# Fitting a nanobody to an aromatic and polar site on a YlxP-like protein

Exposed aromatic rings offer a binder surface to bury, but when acids and amides sit beside them, covering the rings risks stripping water from groups that then need new partners. This was the problem posed by a site on a YlxP-like protein from Thermincola, approached here with a 120-residue nanobody. Nothing was measured experimentally; all structures and binding effects are computational predictions.

Target sequence (possibly one domain of the protein): MFVGICSVDIHIPWARSLKDKRQELKGIIDKLKNRFNVSVAEVAAQDFWQHAVLGISTVSASADLTRQTLQKAVDYIEENANVEVVDFNIEVL

Starting nanobody: EVQLVESGGGLVQAGGSLRLSCAASGFTGGIAEATWYRQAPGKEREWVAAISESGNTRYADSVKGRFTISRDNSKNTVYLQMNSLKPEDTAVYYCNVGIKISPDSGLSYWGQGTQVTVSS

The two are predicted to dock like this:
Amino acid sequence: MFVGICSVDIHIPWARSLKDKRQELKGIIDKLKNRFNVSVAEVAAQDFWQHAVLGISTVSASADLTRQTLQKAVDYIEENANVEVVDFNIEVL
Amino acid sequence: EVQLVESGGGLVQAGGSLRLSCAASGFTGGIAEATWYRQAPGKEREWVAAISESGNTRYADSVKGRFTISRDNSKNTVYLQMNSLKPEDTAVYYCNVGIKISPDSGLSYWGQGTQVTVSS
């Protein structure tokens, strides 16, 4: 059993309020949960309009599949043009 | 009308310090969130440091421990203290300031930019 943990540091330069940020993040979180077998939440920078840190986790029988799923989730976020991924970190336990 | 004026840039030797200021005027209600950005020639604009309405701060990894963002709400001014400057810090620095219009919305404004040049 392998557990994958990913943190994604996100910048949203067009956000003009906490409401703007939360609407964007809700869209991203819902799409990630629908497309991938992952758990997702905002885990840091909650009081910023233009910054967020998402935490993503998954579990599988394969370390390679676990890492691949998290990489695909990050790639999906980057391919949505409304946010910038500043940094991310993937760890398989 | 809302205006942002950056100042404090200039030429400095490597290892030196500069303090940037971003003074905001033309509105009521004060500054909510503020962010410093920079753009070097031929590169995309990058985020440097941010300060929230409550005073929490965030920094890009490349400047952590060297730069400090702060604010003076009585003057509607945001500062960036830049220490241990490197040639790689050479860029035009811009402030971006958020101003609330209502509980659910705001506007953000950009300054004109101030040049920082760090010589070796």

Numbering runs sequentially along each chain, without an antibody scheme. The site centred on a target loop carrying D47, F48, W49 and Q50, flanked by strand residues D9, H11 and H51 and a second loop containing R16 and S17. The starting nanobody met the first loop mainly through CDR1 and CDR2, and the second through CDR3. Each step was built on the current lead, the best design up to that point.

## Step 1: S54R + K100P

S54R + K100P yielded a binder predicted to grip the target about as firmly as the starting design. In CDR2, R54 replaced the serine's hydrogen bond to target D47 with packing and a salt bridge, while in CDR3, P100 largely gave up the lysine's contact with target W49. The effects may have cancelled, or both may have been small. Neither substitution was kept.

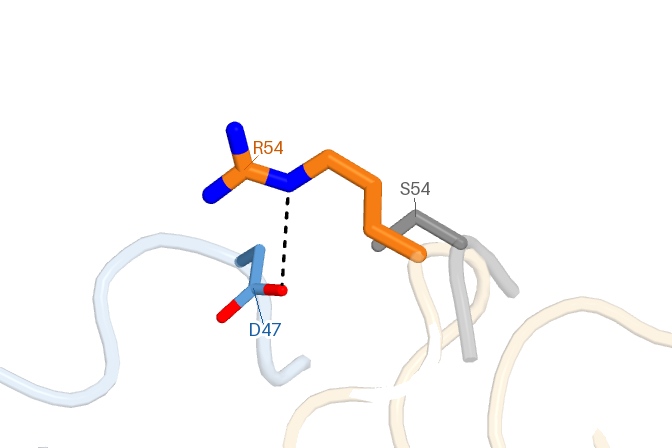
S54R beside target D47, with the old side chain in gray, the new one in orange and the target in blue. Only one of the repeated predictions is pictured each time, with dashes for its possible hydrogen bonds; the discussion ignores those that don't recur across predictions.

## Step 2: S52N + D104I

In simulations of the complex, the S52N + D104I variant was predicted to bind less favorably than the current lead. Binder S52 had donated a hydrogen bond to target D47 while lying against F48, and D104 had used its backbone to bond to target S17. The variant could not be placed reliably, so its contacts are unknown, but an amide may be too large for the serine's niche.

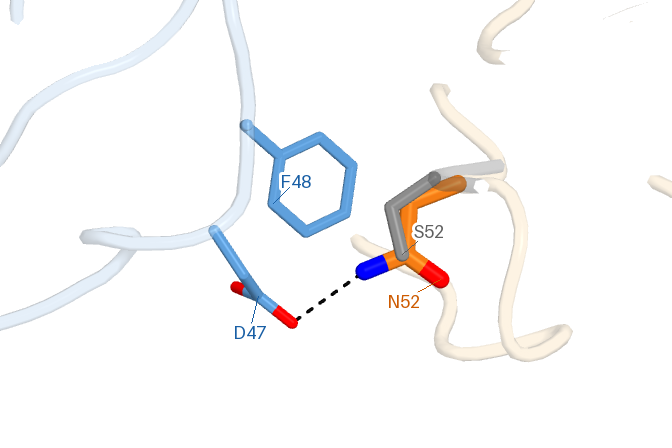
S52N with target D47 and F48.

## Step 3: N56S + R58E

N56S + R58E, applied to the current lead, gave a looser predicted binder. In CDR2, N56 had hydrogen-bonded to target D47 and rested on F48, while R58 had paired with target D9 and lain across A45, F48 and H51. No dependable pose emerged. Serine plausibly fell short of D47, and glutamate would have set a negative charge against D9.

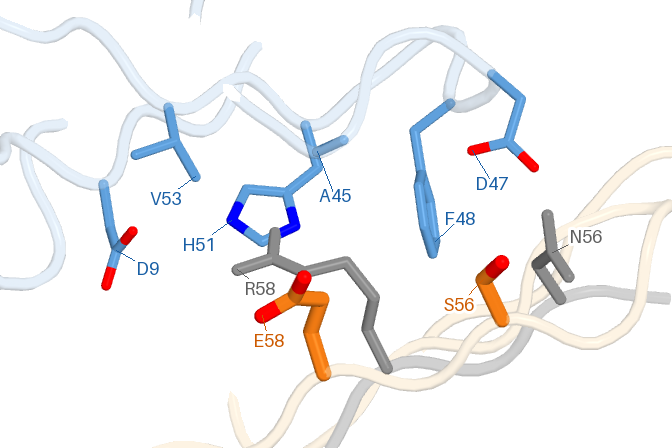
N56S and R58E with target D9, D47, F48 and H51.

## Step 4: I51L + S52Y

The I51L + S52Y substitutions sharply reduced predicted affinity. Binder I51 had only grazed target F48, whereas S52 sat against both D47 and F48. With the variant's pose unresolved, crowding by the tyrosine ring is a reasonable guess, though leucine could also have disturbed the base of CDR2.

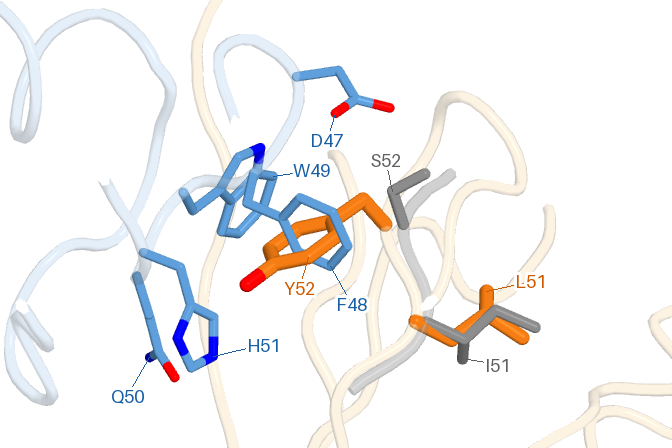
I51L and S52Y laid onto the earlier design's pose, near target D47, F48 and W49.

## Step 5: E33D + R58N

E33D + R58N yielded a binder expected to hold the target less firmly than the current lead. In CDR1, E33 had lain against target F48 and W49 and hydrogen-bonded to the backbone of W49 and Q50. Aspartate keeps the charge but is a methylene shorter, and may not have reached. Asparagine at 58 also removed the positive partner of target D9. The binding geometry was too uncertain to separate these explanations.

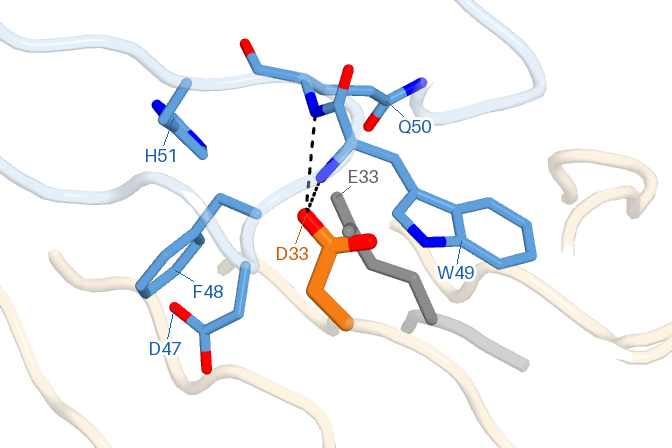
E33D with target F48, W49 and Q50.

## Step 6: N56V + D104A

The N56V + D104A variant was computed to bind less favorably than the current lead. It had no trustworthy pose, but valine cannot supply the side-chain hydrogen bond that N56 made to target D47. Alanine could in principle retain the backbone bond from position 104 to target S17, although it might change the shape of CDR3.

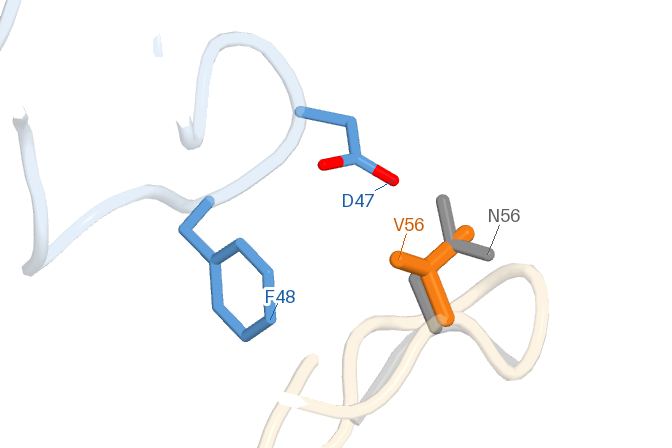
N56V with target D47 and F48.

## Step 7: G98R + G106R

G98R + G106R produced a far looser binder in the predictions. Both glycines were in CDR3, G98 just brushing target W49 and G106 bonding backbone to backbone with target R16. The variant's placement was unreliable. Arginine at 106 may have hindered that close approach and been repelled by R16, and arginine at 98 would have brought a charge close to the indole and its neighbours.

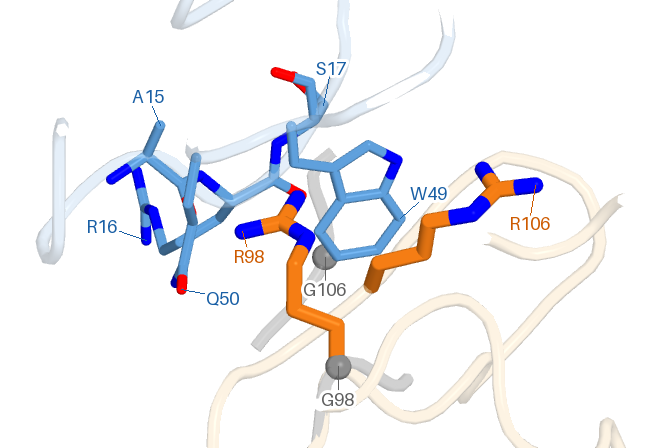
G98R and G106R laid onto the earlier design's pose, near target R16, S17, W49 and Q50.

## Step 8: S54I + N56L

The S54I + N56L substitutions lowered computed affinity. Both original side chains had hydrogen-bonded to target D47, and neither replacement could. Although no clear pose was obtained, surrounding a carboxylate with hydrocarbon while withdrawing its donors would be expected to cost energy.

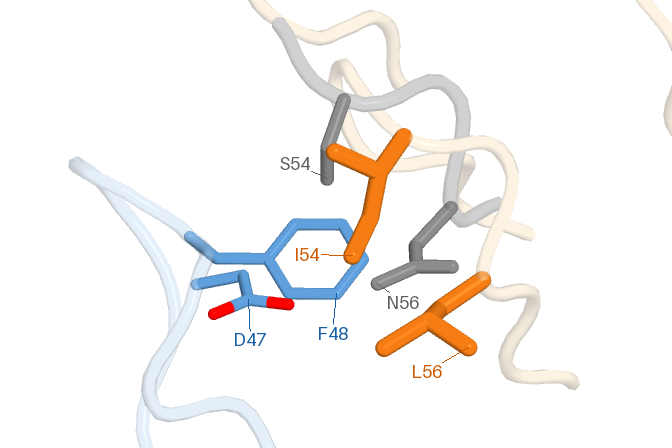
S54I and N56L with target D47 and F48.

## Step 9: T35N + K100P

T35N + K100P yielded a binder predicted to grip the target more firmly than the current lead. In CDR1, T35 had hardly reached target Q50 and H51, whereas the longer N35 hydrogen-bonded to both. Binder N96 also gained a bond to Q50, while P100 again made only glancing contact with W49. The new polar network is the likelier explanation, though it was not tested without the proline. Both substitutions entered the current lead.

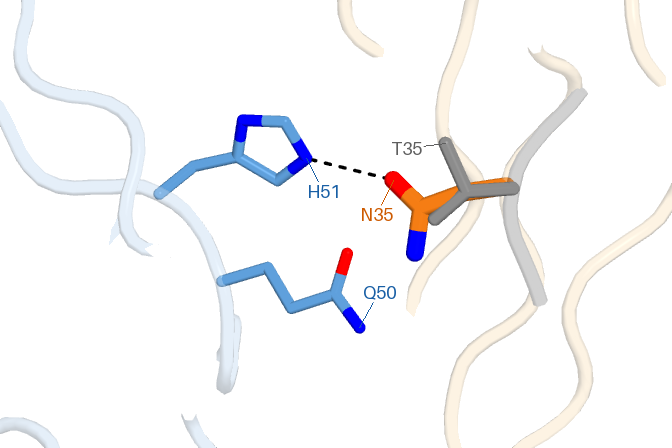
T35N with target Q50 and H51.

## Step 10: S105V + G106S

The S105V + G106S variant was predicted to bind less favorably than the current lead. S105 had lightly touched target R16 and S17, but V105 made no lasting contact. S106 leaned on target W49 and lacked the glycine's backbone bond to R16. Binder D104 also left target K19, and R58 left H51. CDR3 appeared to have slipped from the second loop, perhaps because it needed glycine's flexibility at 106.

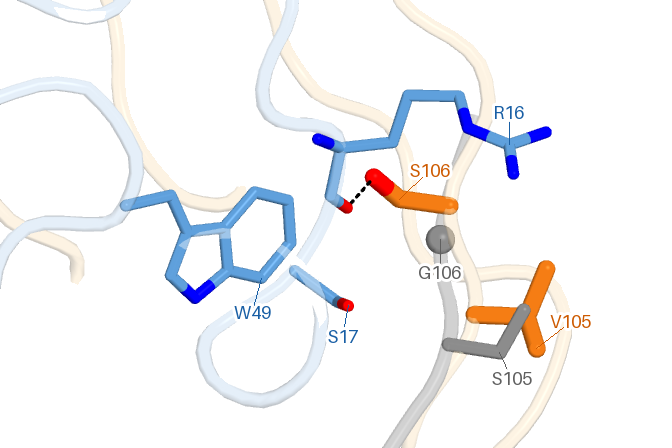
S105V and G106S with target R16, S17 and W49.

## Step 11: R58I + S108N

R58I + S108N gave a binder computed to be roughly equivalent to the current lead. I58 lost the salt bridge to target D9 and the contact with A45, but still covered F48 and H51. In CDR3, where S108 had only skimmed target R16 and Q50, N108 bonded to the backbone of A15. Either that bond compensated or ring packing was much of what position 58 contributed. The current lead was unchanged.

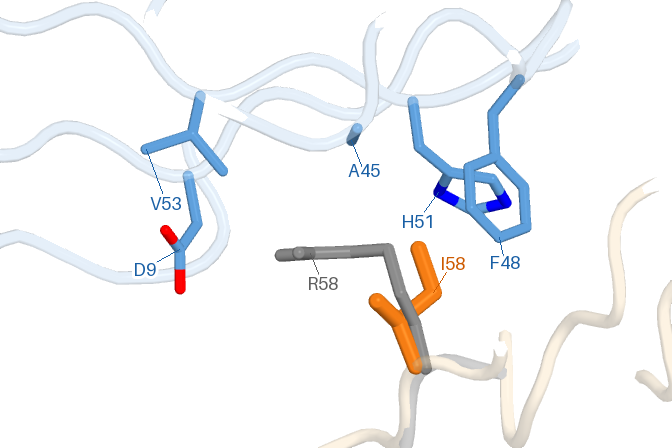
R58I with target D9, A45, F48 and H51.

## Step 12: N35Q + R58H

The N35Q + R58H substitutions weakened predicted affinity. Q35 preserved the hydrogen bonds to target Q50 and H51, but H58 traded the salt bridge for a hydrogen bond and packing with D9, leaving A45, F48 and H51. Binder Y37 lost its bond to Q50, A50 its contact with H51, and N56 its contact with F48. Poorer coverage of the rings probably mattered, whichever substitution caused it.

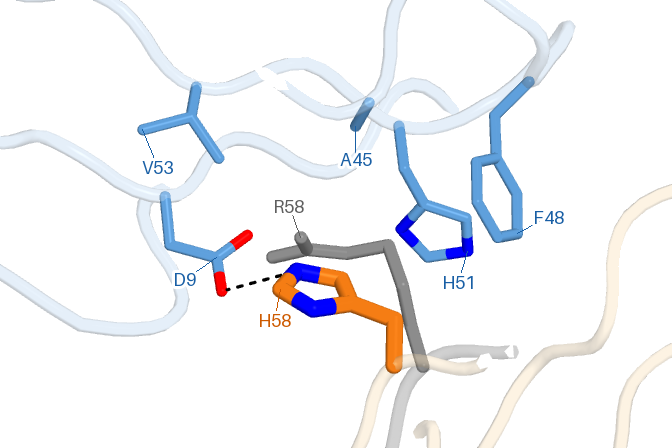
R58H with target D9, A45, F48 and H51.

## Step 13: S102D + S105T

S102D + S105T yielded a binder expected to hold the target about as firmly as the current lead. Position 102 stayed clear of the target, and T105 brushed target R16 and S17 just as serine had. These CDR3 side chains seemed peripheral, and neither substitution was retained.

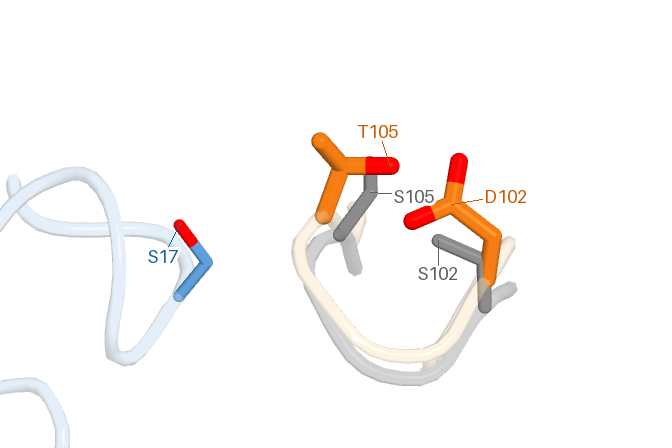
S105T and S102D with target S17.

## Step 14: R58K + G98L

In the modelled complex, the R58K + G98L variant was predicted to bind far more favorably than the current lead. K58 gave up target A45 but kept the D9 salt bridge and the packing on F48 and H51. L98 extended onto target W49 and Q50, where glycine had offered almost nothing, and P100 now settled against W49 too.

Hydrogen bonds were lost from binder N35 and W47 to target H51, and from Y37 to Q50. Better burial of the tryptophan plausibly outweighed them, although the lysine's share was not isolated. Both substitutions were carried forward.

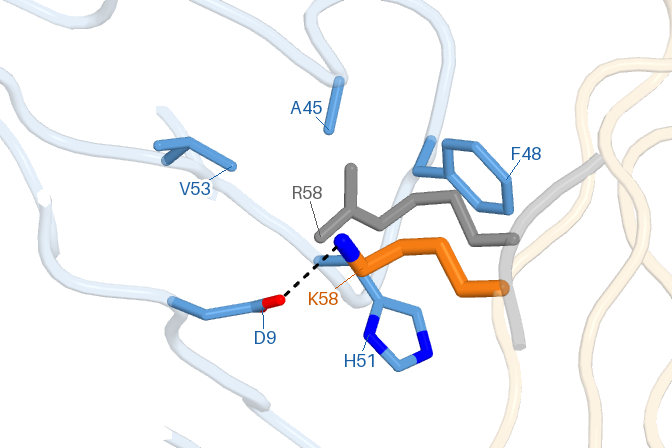
R58K with target D9, A45, F48 and H51.

## Step 15: A50Y + K58L

A50Y + K58L made the predicted binding looser than that of the current lead. The pose shifted, with binder Y50 lying on target H11, Q50 and H51 instead of the alanine's partner, F48. L58 lost the salt bridge and F48, and touched D9, H51 and V86.

Binder N35 gained a bond to target H11, W47 moved from H51 to V86, and K64 paired with D87, but S52 and S54 both lost their bonds to D47. The bulky tyrosine may have levered CDR2 away from the central loop, and the new contacts apparently did not compensate.

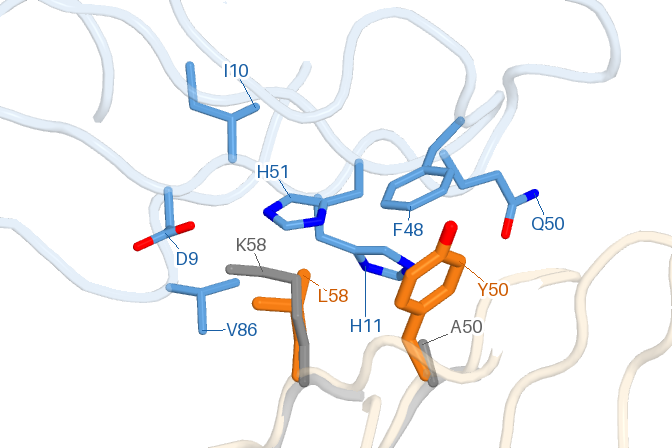
A50Y and K58L with target D9, H11, F48, H51 and V86, the old binder laid onto the new pose.

## Step 16: N56A + D104T

The N56A + D104T substitutions reduced modelled affinity. A56 still touched target F48 but could not bond to D47. T104 scarcely reached target S17, losing the aspartate's backbone bond there and its packing on K19. Each substitution removed a polar interaction, so either could have been responsible.

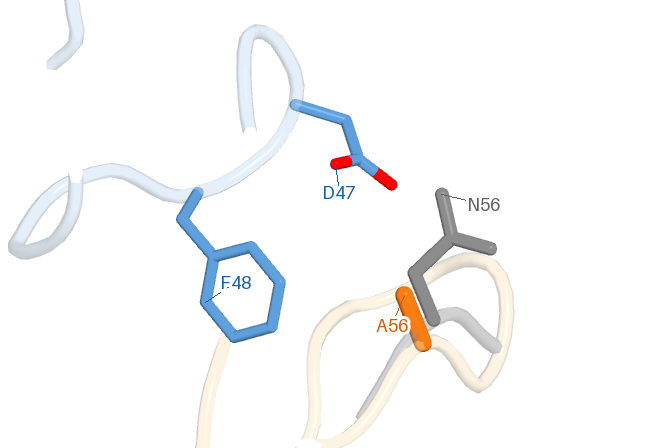
N56A with target D47 and F48.

## Step 17: S54M + L107A

S54M + L107A yielded a binder predicted to grip the target more firmly than the current lead. M54 packed against target D47 in place of the serine's hydrogen bond, and A107 gave up the leucine's marginal contact with target R16. These contacts do not readily explain the gain. Unlike step 8, however, this variant kept N56 as a donor to D47, which may have made a nonpolar residue at 54 affordable. Both substitutions were kept.

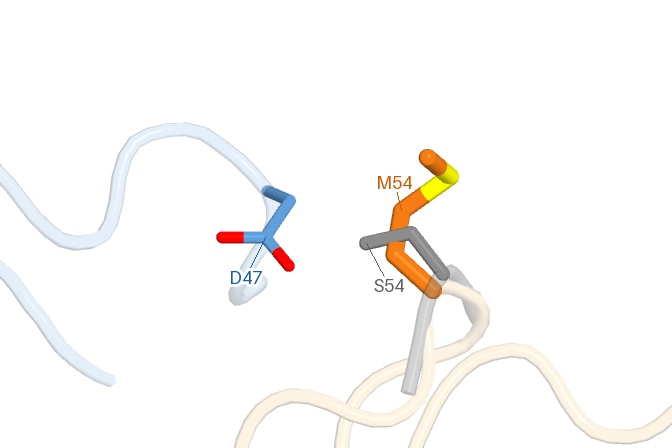
S54M with target D47.

## The final design

The best design overall came from step 17 and carried T35N + S54M + R58K + G98L + K100P + L107A. It was predicted to bind far better than the start, with moderate confidence in the modelled interface.

Final nanobody: EVQLVESGGGLVQAGGSLRLSCAASGFTGGIAEANWYRQAPGKEREWVAAISEMGNTKYADSVKGRFTISRDNSKNTVYLQMNSLKPEDTAVYYCNVLIPISPDSGASYWGQGTQVTVSS

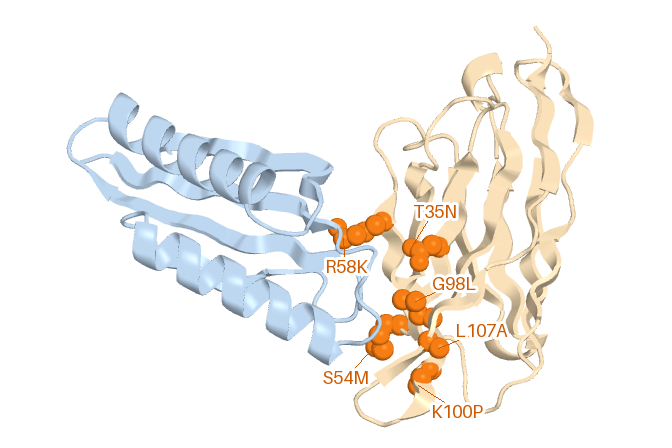
The final complex, with the target in pale blue, the binder in pale orange and side chains that differ from the start as orange spheres.

## What this target wants from a binder

Substitutions came in pairs, so preferences at single positions are inferences. The predictions favor covering target W49 with nonpolar side chains, here A32, L98 and P100, while E33 reaches the loop's backbone and N35 bonds to Q50. Around target F48 and D47, they favor a small residue at binder position 50 and the compact donors S52 and N56; position 54 can then accept methionine. At 58, they favor a side chain that covers F48 and H51, with lysine also pairing with D9. In CDR3, they favor retaining G106 against the backbone of target R16 and D104 beside K19.

They argue against bulk at binder positions 50 and 52, shortening E33, removing the donor at 56, placing an acid opposite target D9, and putting arginines at 98 and 106 together. Extra contacts toward the site's edge did not appear to be worth loosening the hold on target D47 and F48.